# Mutating a minibinder against a Burkholderiales cytochrome c domain

The target is a cytochrome c domain-containing protein from Burkholderiales.

Target sequence: MRALWWGLASWLSLCIPQAHAEDGAALFSQHCAACHQADGSGTVGLAPALKGEHWQRLGTDRNYLAQVIMHGLSGPIVVNGQRFVGSMPAFAGQLSDEQLSAIATHLQGLQERPGPAYSAQDFASVRASAGSPPQSRALRTQLLK

Starting binder: GEDEEELLEAFESFEENFERLVEIVERYKEKGEKFNAEFFRNFFEGQYKYVTEIFLENQIDDEELRKLFEQFEKDYAEKMRELEELLRKNQ

All structures and outcomes described here are model predictions, and none comes from an experiment.

## The face opposite the target's Arg83 and Val85, and sites beyond

The interface with the target after Glu9Ala/Tyr28Asp/Phe43Val is predicted to be about as stable as before. In the binder's first helix, Ala9 keeps the contact with target Val85 but gives up the salt bridge to Arg83. Asp28 and Val43 only graze the target where the aromatic rings used to pack. New contacts may compensate, including a salt bridge from binder Glu6 to target Arg137. The starting binder remains the parent sequence.

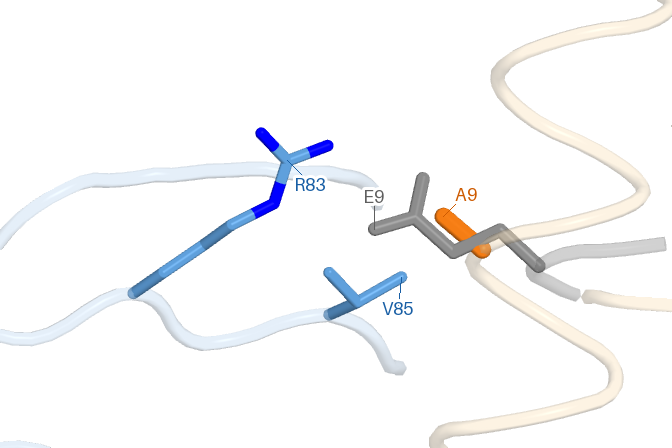
Glu9Ala beside target Arg83 and Val85, with the old side chain gray, the new one orange and target residues blue. In every panel, a dashed line is a polar contact in that particular model; the text follows the consensus of the predictions, so the two can differ.

Gln59Gly, compared with the parent sequence, produces equivalent predicted binding. Neither residue at this loop position makes lasting contact with the target, which probably explains the tolerance. The mutation is not kept.

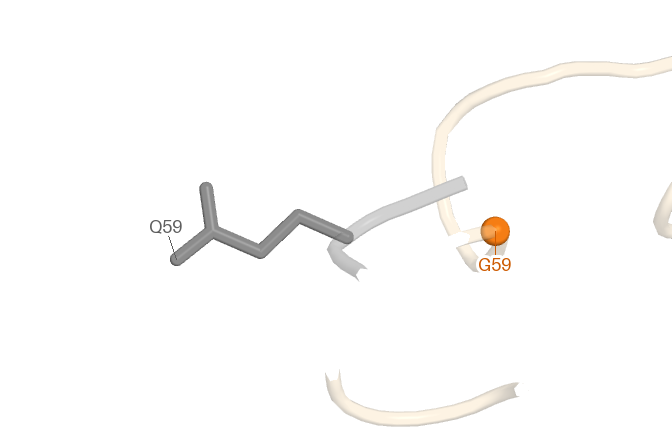
Gln59Gly, with the old binder laid onto the new pose and no target residue near enough to draw.

Glu9Phe/Arg20Phe/Asn36Met greatly weakens predicted affinity. In the parent sequence, Glu9 pairs with target Arg83, Arg20 lies against target Gly45 and Leu46, and Asn36 hydrogen-bonds to target His31. All three become hydrophobic, and the mutant cannot be placed on the target with confidence. Lost polar bonds or ill-fitting rings could be responsible, but no single mutation can be blamed.

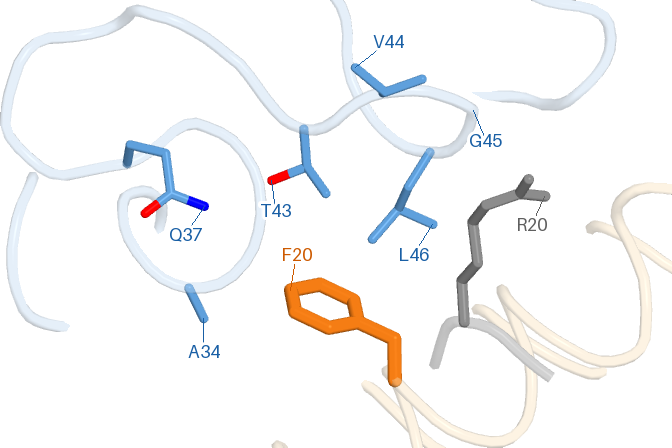
Arg20Phe with target Ala34, Gln37 and the stretch from Thr43 to Leu46.

In the Glu9Lys mutant, predicted recognition of the target is poorer. Lys9 loses both the salt bridge to target Arg83 and the packing on Val85. Since alanine was tolerated here alongside other mutations, the likely problem goes beyond the missing bridge: lysine brings a positive charge toward a positive arginine. Glu9 stays.

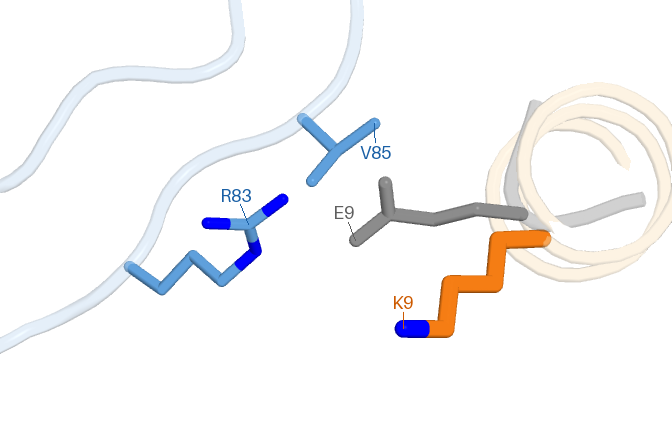
Glu9Lys with target Arg83 and Val85.

## The second helix and its surroundings

After Phe39Val, the modelled interface is more stable. Phe39, in the binder's second helix, packs against target Cys35 and Phe91, whereas valine keeps only the Phe91 contact. The lost contact does not itself explain a gain, but a compact hydrophobic side chain may let the surrounding surfaces settle together more easily. This mutant becomes the parent sequence.

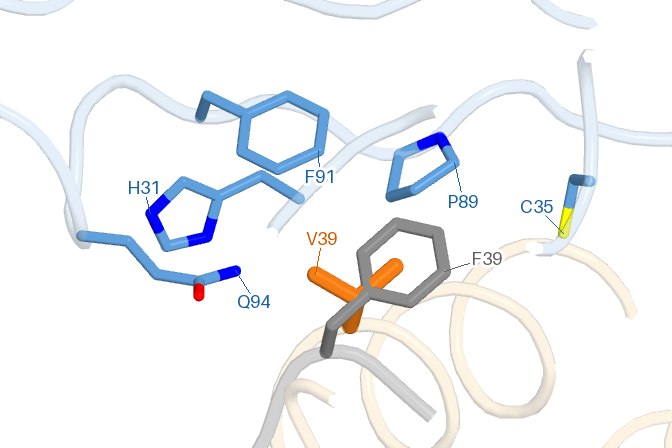
Phe39Val among target His31, Cys35, Pro89, Phe91 and Gln94.

Arg20Val/Glu38Ala/Gly46Pro gives predicted binding equivalent to that of the new parent sequence. Val20 still rests on target Gly45 and Leu46, without the arginine's hydrogen bond to the Gly45 backbone. Ala38 hardly reaches target Gln94, while Pro46, a residue that usually strains a helix, meets target Pro133. Binder Asn17 and Gln47 lose their hydrogen bonds to the target backbone, but the backbone of binder Phe43 gains one to target Ser87. The changes seem to balance, and none is kept.

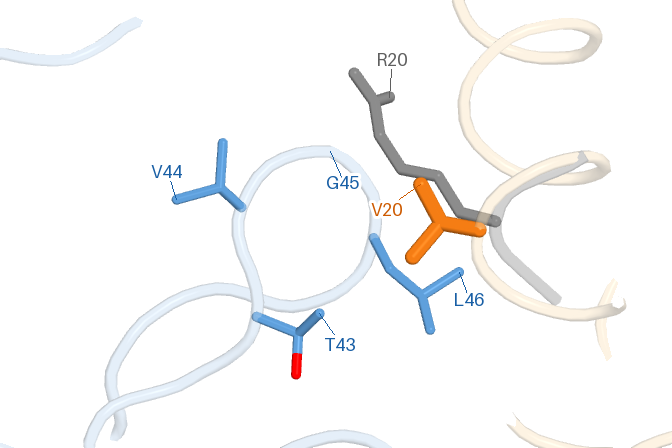
Arg20Val beside target Thr43, Val44, Gly45 and Leu46.

Ser13Val/Val39His/Phe43Leu weakens predicted affinity. Val13 packs on target Val85, as serine did. His39 keeps the contact with target Phe91 and adds hydrogen bonds to His31 and Gln94, while Leu43 holds on to target Leu46 but loses Pro89. Binder Asn36 also loses its bond to target His31, and Glu9 its packing on Val85. New hydrogen bonds are thus no guarantee of improvement. A larger ring at 39 may be costly, though this mutant does not isolate it.

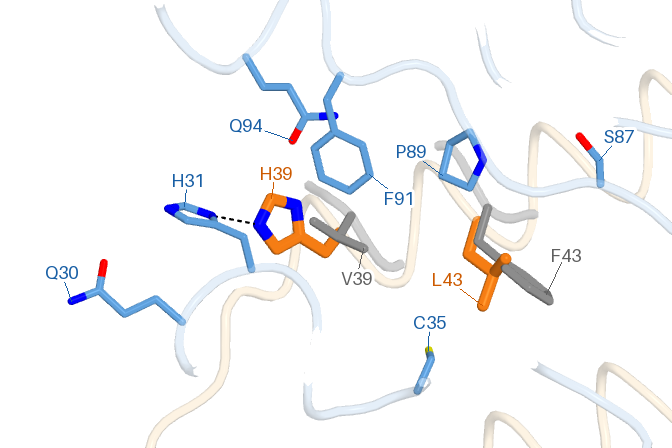
Val39His and Phe43Leu near target Gln30, His31, Cys35, Ser87, Pro89, Phe91 and Gln94.

With Asn90Tyr, predicted recognition of the target is intact. The position lies at the end of the binder's third helix, where neither side chain engages the target. Contacts shift elsewhere, with binder Arg20 gaining a bond to the target's Val44 backbone and Tyr50 losing some packing, to no net effect. The parent sequence is unchanged.

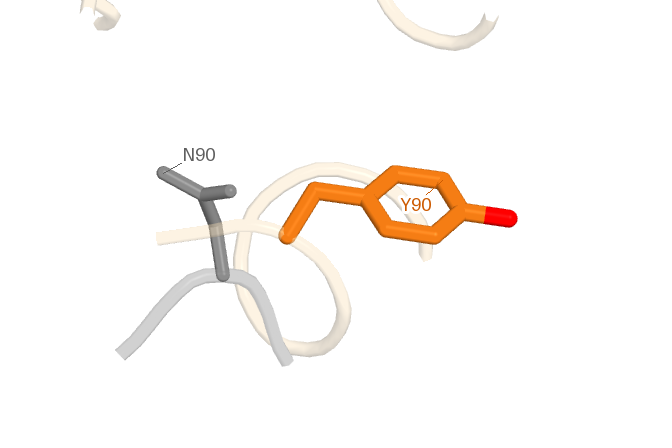
Asn90Tyr, with no target residue close enough to be drawn.

The interface after Asn36Met/Val39Phe/Asn42Asp is expected to be less stable. Met36 replaces hydrogen bonds to target His31 and Gln94 with simple packing on His31. Phe39 touches target Phe91 just as valine does, and Asp42 gains a hydrogen bond to target Gln94. Restoring the phenylalanine undoes an earlier gain, making it a reasonable suspect, but the loss of Asn36's polar bonds may also contribute.

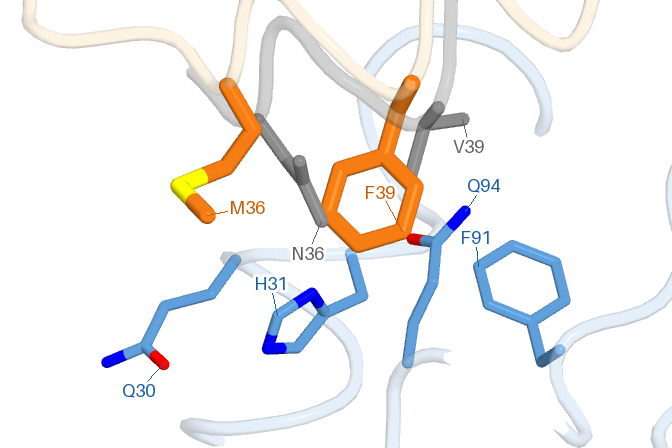
Val39Phe and Asn36Met with target Gln30, His31, Phe91 and Gln94.

Ser13Ala/Thr52Ser/Gln71Glu produces the same predicted binding as the parent sequence, or nearly so. Ala13 preserves the packing on target Val85, suggesting that the serine hydroxyl is dispensable. Binder positions 52 and 71 have no stable contact with the target before or after. These mutations are left behind.

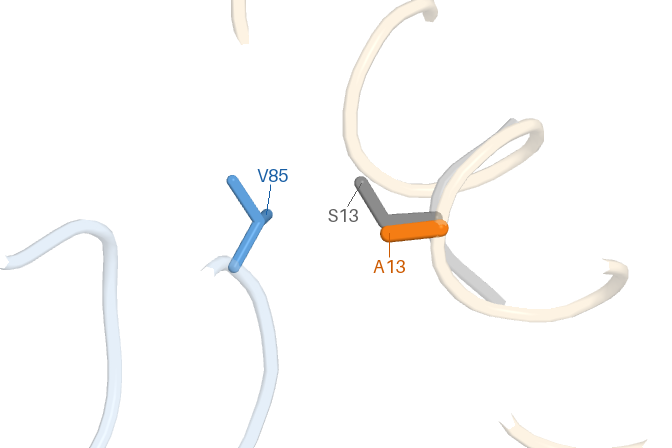
Ser13Ala next to target Val85.

## Around the target's Leu46 and Gln94

Asn17Lys leaves predicted affinity essentially as it is. Like asparagine, lysine packs on target Leu46 and hydrogen-bonds to the backbone of target Val85. Its long hydrocarbon stem and terminal amine appear able to fill both roles. Additional bonds from binder Ser13 and Tyr50 to the target backbone bring no clear benefit, and Asn17 is retained.

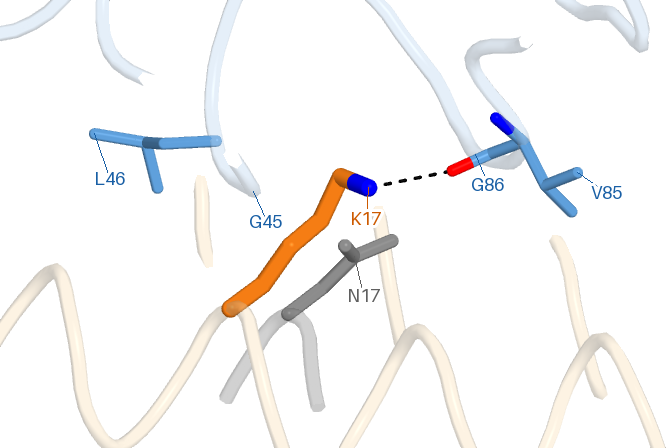
Asn17Lys with target Gly45, Leu46, Val85 and Gly86.

In the Glu38Thr mutant, modelled recognition is preserved. Both side chains rest against target Gln94, so this second-helix contact apparently needs neither glutamate's length nor its charge. The mutation is not adopted.

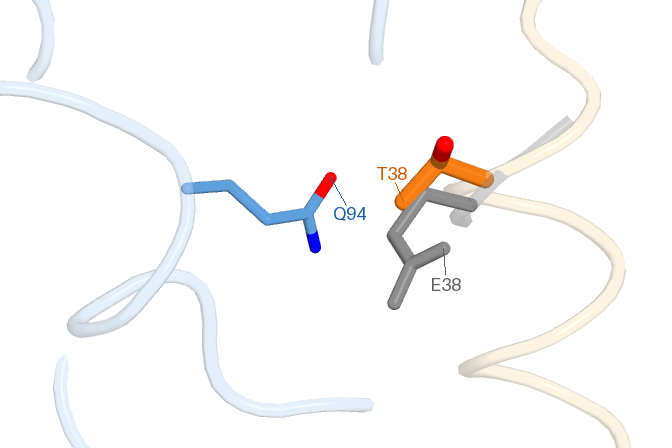
Glu38Thr beside target Gln94.

Following Asn17Gln/Arg20Ile/Gly46Ser, the interface is predicted to be more stable. Gln17 maintains the packing on target Leu46 and the bond to the Val85 backbone. Ile20 gives up arginine's hydrogen bond but still covers target Gly45 and Leu46, a nonpolar patch that should suit a branched hydrocarbon. Where glycine scarcely met the target, binder Ser46 now hydrogen-bonds to Ser87 and packs on Pro89, a contact that binder Phe43 gives up. The serine adds the most obvious new interactions, but credit belongs to the combination. All three mutations enter the parent sequence.

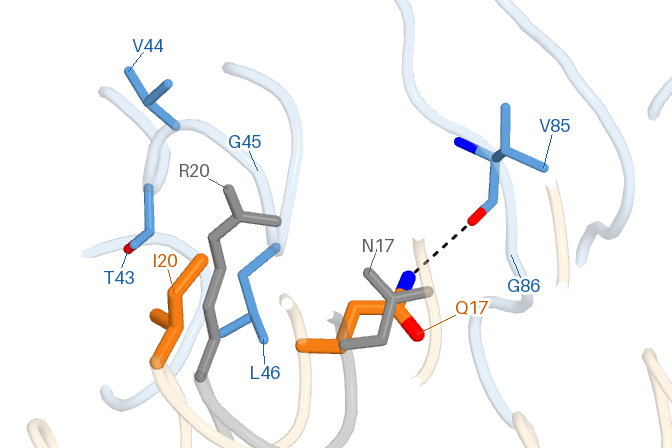
Asn17Gln and Arg20Ile facing target Thr43 to Leu46, Val85 and Gly86.

Phe43Tyr, set against this updated parent sequence, gives equivalent predicted binding. The ring still packs on target Leu46, and the added hydroxyl bonds to that residue's backbone. Binder Leu21 gains contact with the same leucine as Gln17 loses it. The new bond may only repay the cost of taking a hydroxyl out of water, and Phe43 stays.

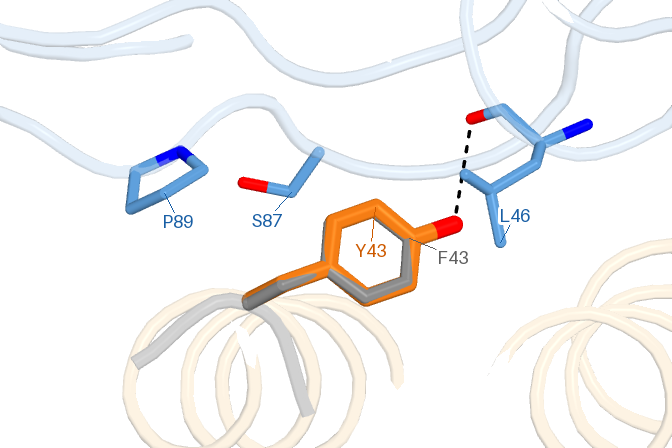
Phe43Tyr with target Leu46, Ser87 and Pro89.

Asn42Asp/Arg81Lys/Leu87Ile leaves predicted affinity about the same. Asp42 keeps asparagine's hydrogen bond to target Gln94 and adds packing on Pro89, while binder positions 81 and 87, in the third helix, stay clear of the target. This suggests that Asp42 was not the main problem when it accompanied Met36 and Phe39, although the background differs. The parent sequence stands.

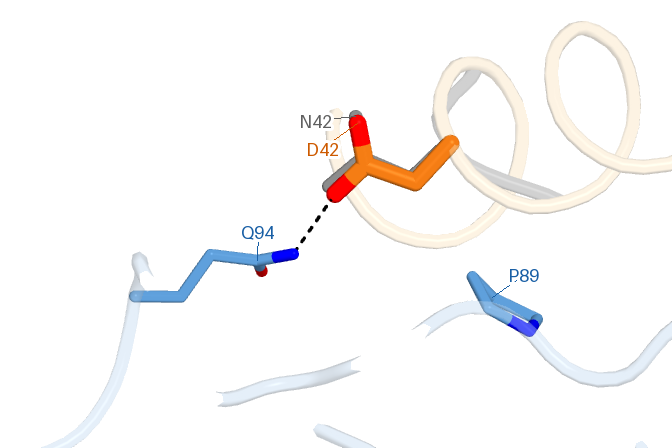
Asn42Asp beside target Pro89 and Gln94.

In the Glu9Trp/Ile20Val/Ile24Phe mutant, predicted recognition is poorer. Trp9 spreads over target Pro76, Arg83 and Val85 but cannot form the salt bridge. Val20 keeps isoleucine's partners, and Phe24 reaches target Thr43 and Leu46, while binder Gln17 and Tyr28 lose their packing on target Leu46 and Ala34, respectively. The large rings may displace useful neighbouring contacts, though the individual effects cannot be separated. The mutant is discarded.

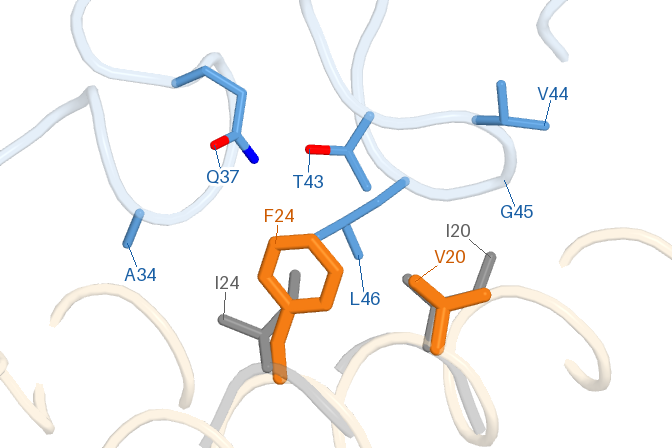
Ile20Val and Ile24Phe with target Ala34, Gln37 and Thr43 to Leu46.

## The interface as a whole

The best design carries Asn17Gln/Arg20Ile/Phe39Val/Gly46Ser. It is predicted to bind far better than the starting binder, with a confidently modelled interface.

Final binder: GEDEEELLEAFESFEEQFEILVEIVERYKEKGEKFNAEVFRNFFESQYKYVTEIFLENQIDDEELRKLFEQFEKDYAEKMRELEELLRKNQ

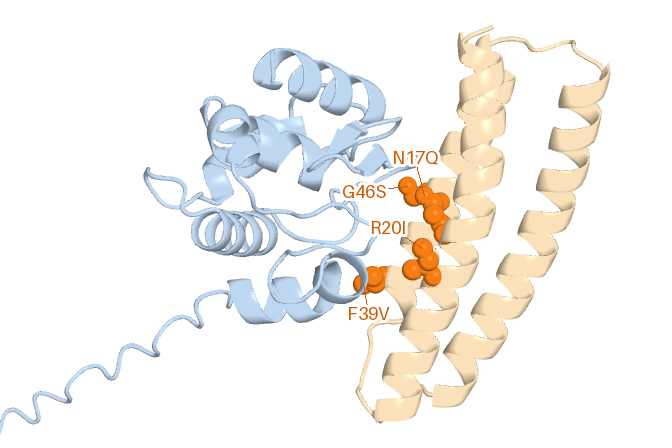
The final complex, with the target pale blue, the binder pale orange and side chains that differ from the start as orange spheres.

The predictions favor a binder whose first two helices lie against the target's loops, combining modest hydrophobic packing with hydrogen bonds to exposed backbone. On the first helix, they favor Glu9 opposite target Arg83 and a small residue at 13 against Val85. Position 17 suits a side chain that can both pack on target Leu46 and donate a hydrogen bond to the Val85 backbone. Ile20 covers target Gly45 and Leu46, and Tyr28 rests on Ala34.

On the second helix, the clearest preference is for compact valine over phenylalanine at 39, which lies against target His31 in the final model. Either phenylalanine or tyrosine serves at 43, and either asparagine or aspartate at 42 bonds to target Gln94. Binder Ser46 and Gln47 supply hydrogen bonds to target Ser87, while Phe40 packs on target Ala34 and Tyr50 on the loop residues around Gly75 and Gly86. Of these, positions 40, 47 and 50 were never varied.

The predictions argue against lysine at 9 and a bulky ring at 39. Aromatic residues at 9, 20 or 24 and methionine at 36 also deserve caution, although they appear only in combinations. Mutations away from the interface offer no predicted gain, and an extra contact is not in itself a sign of a better design.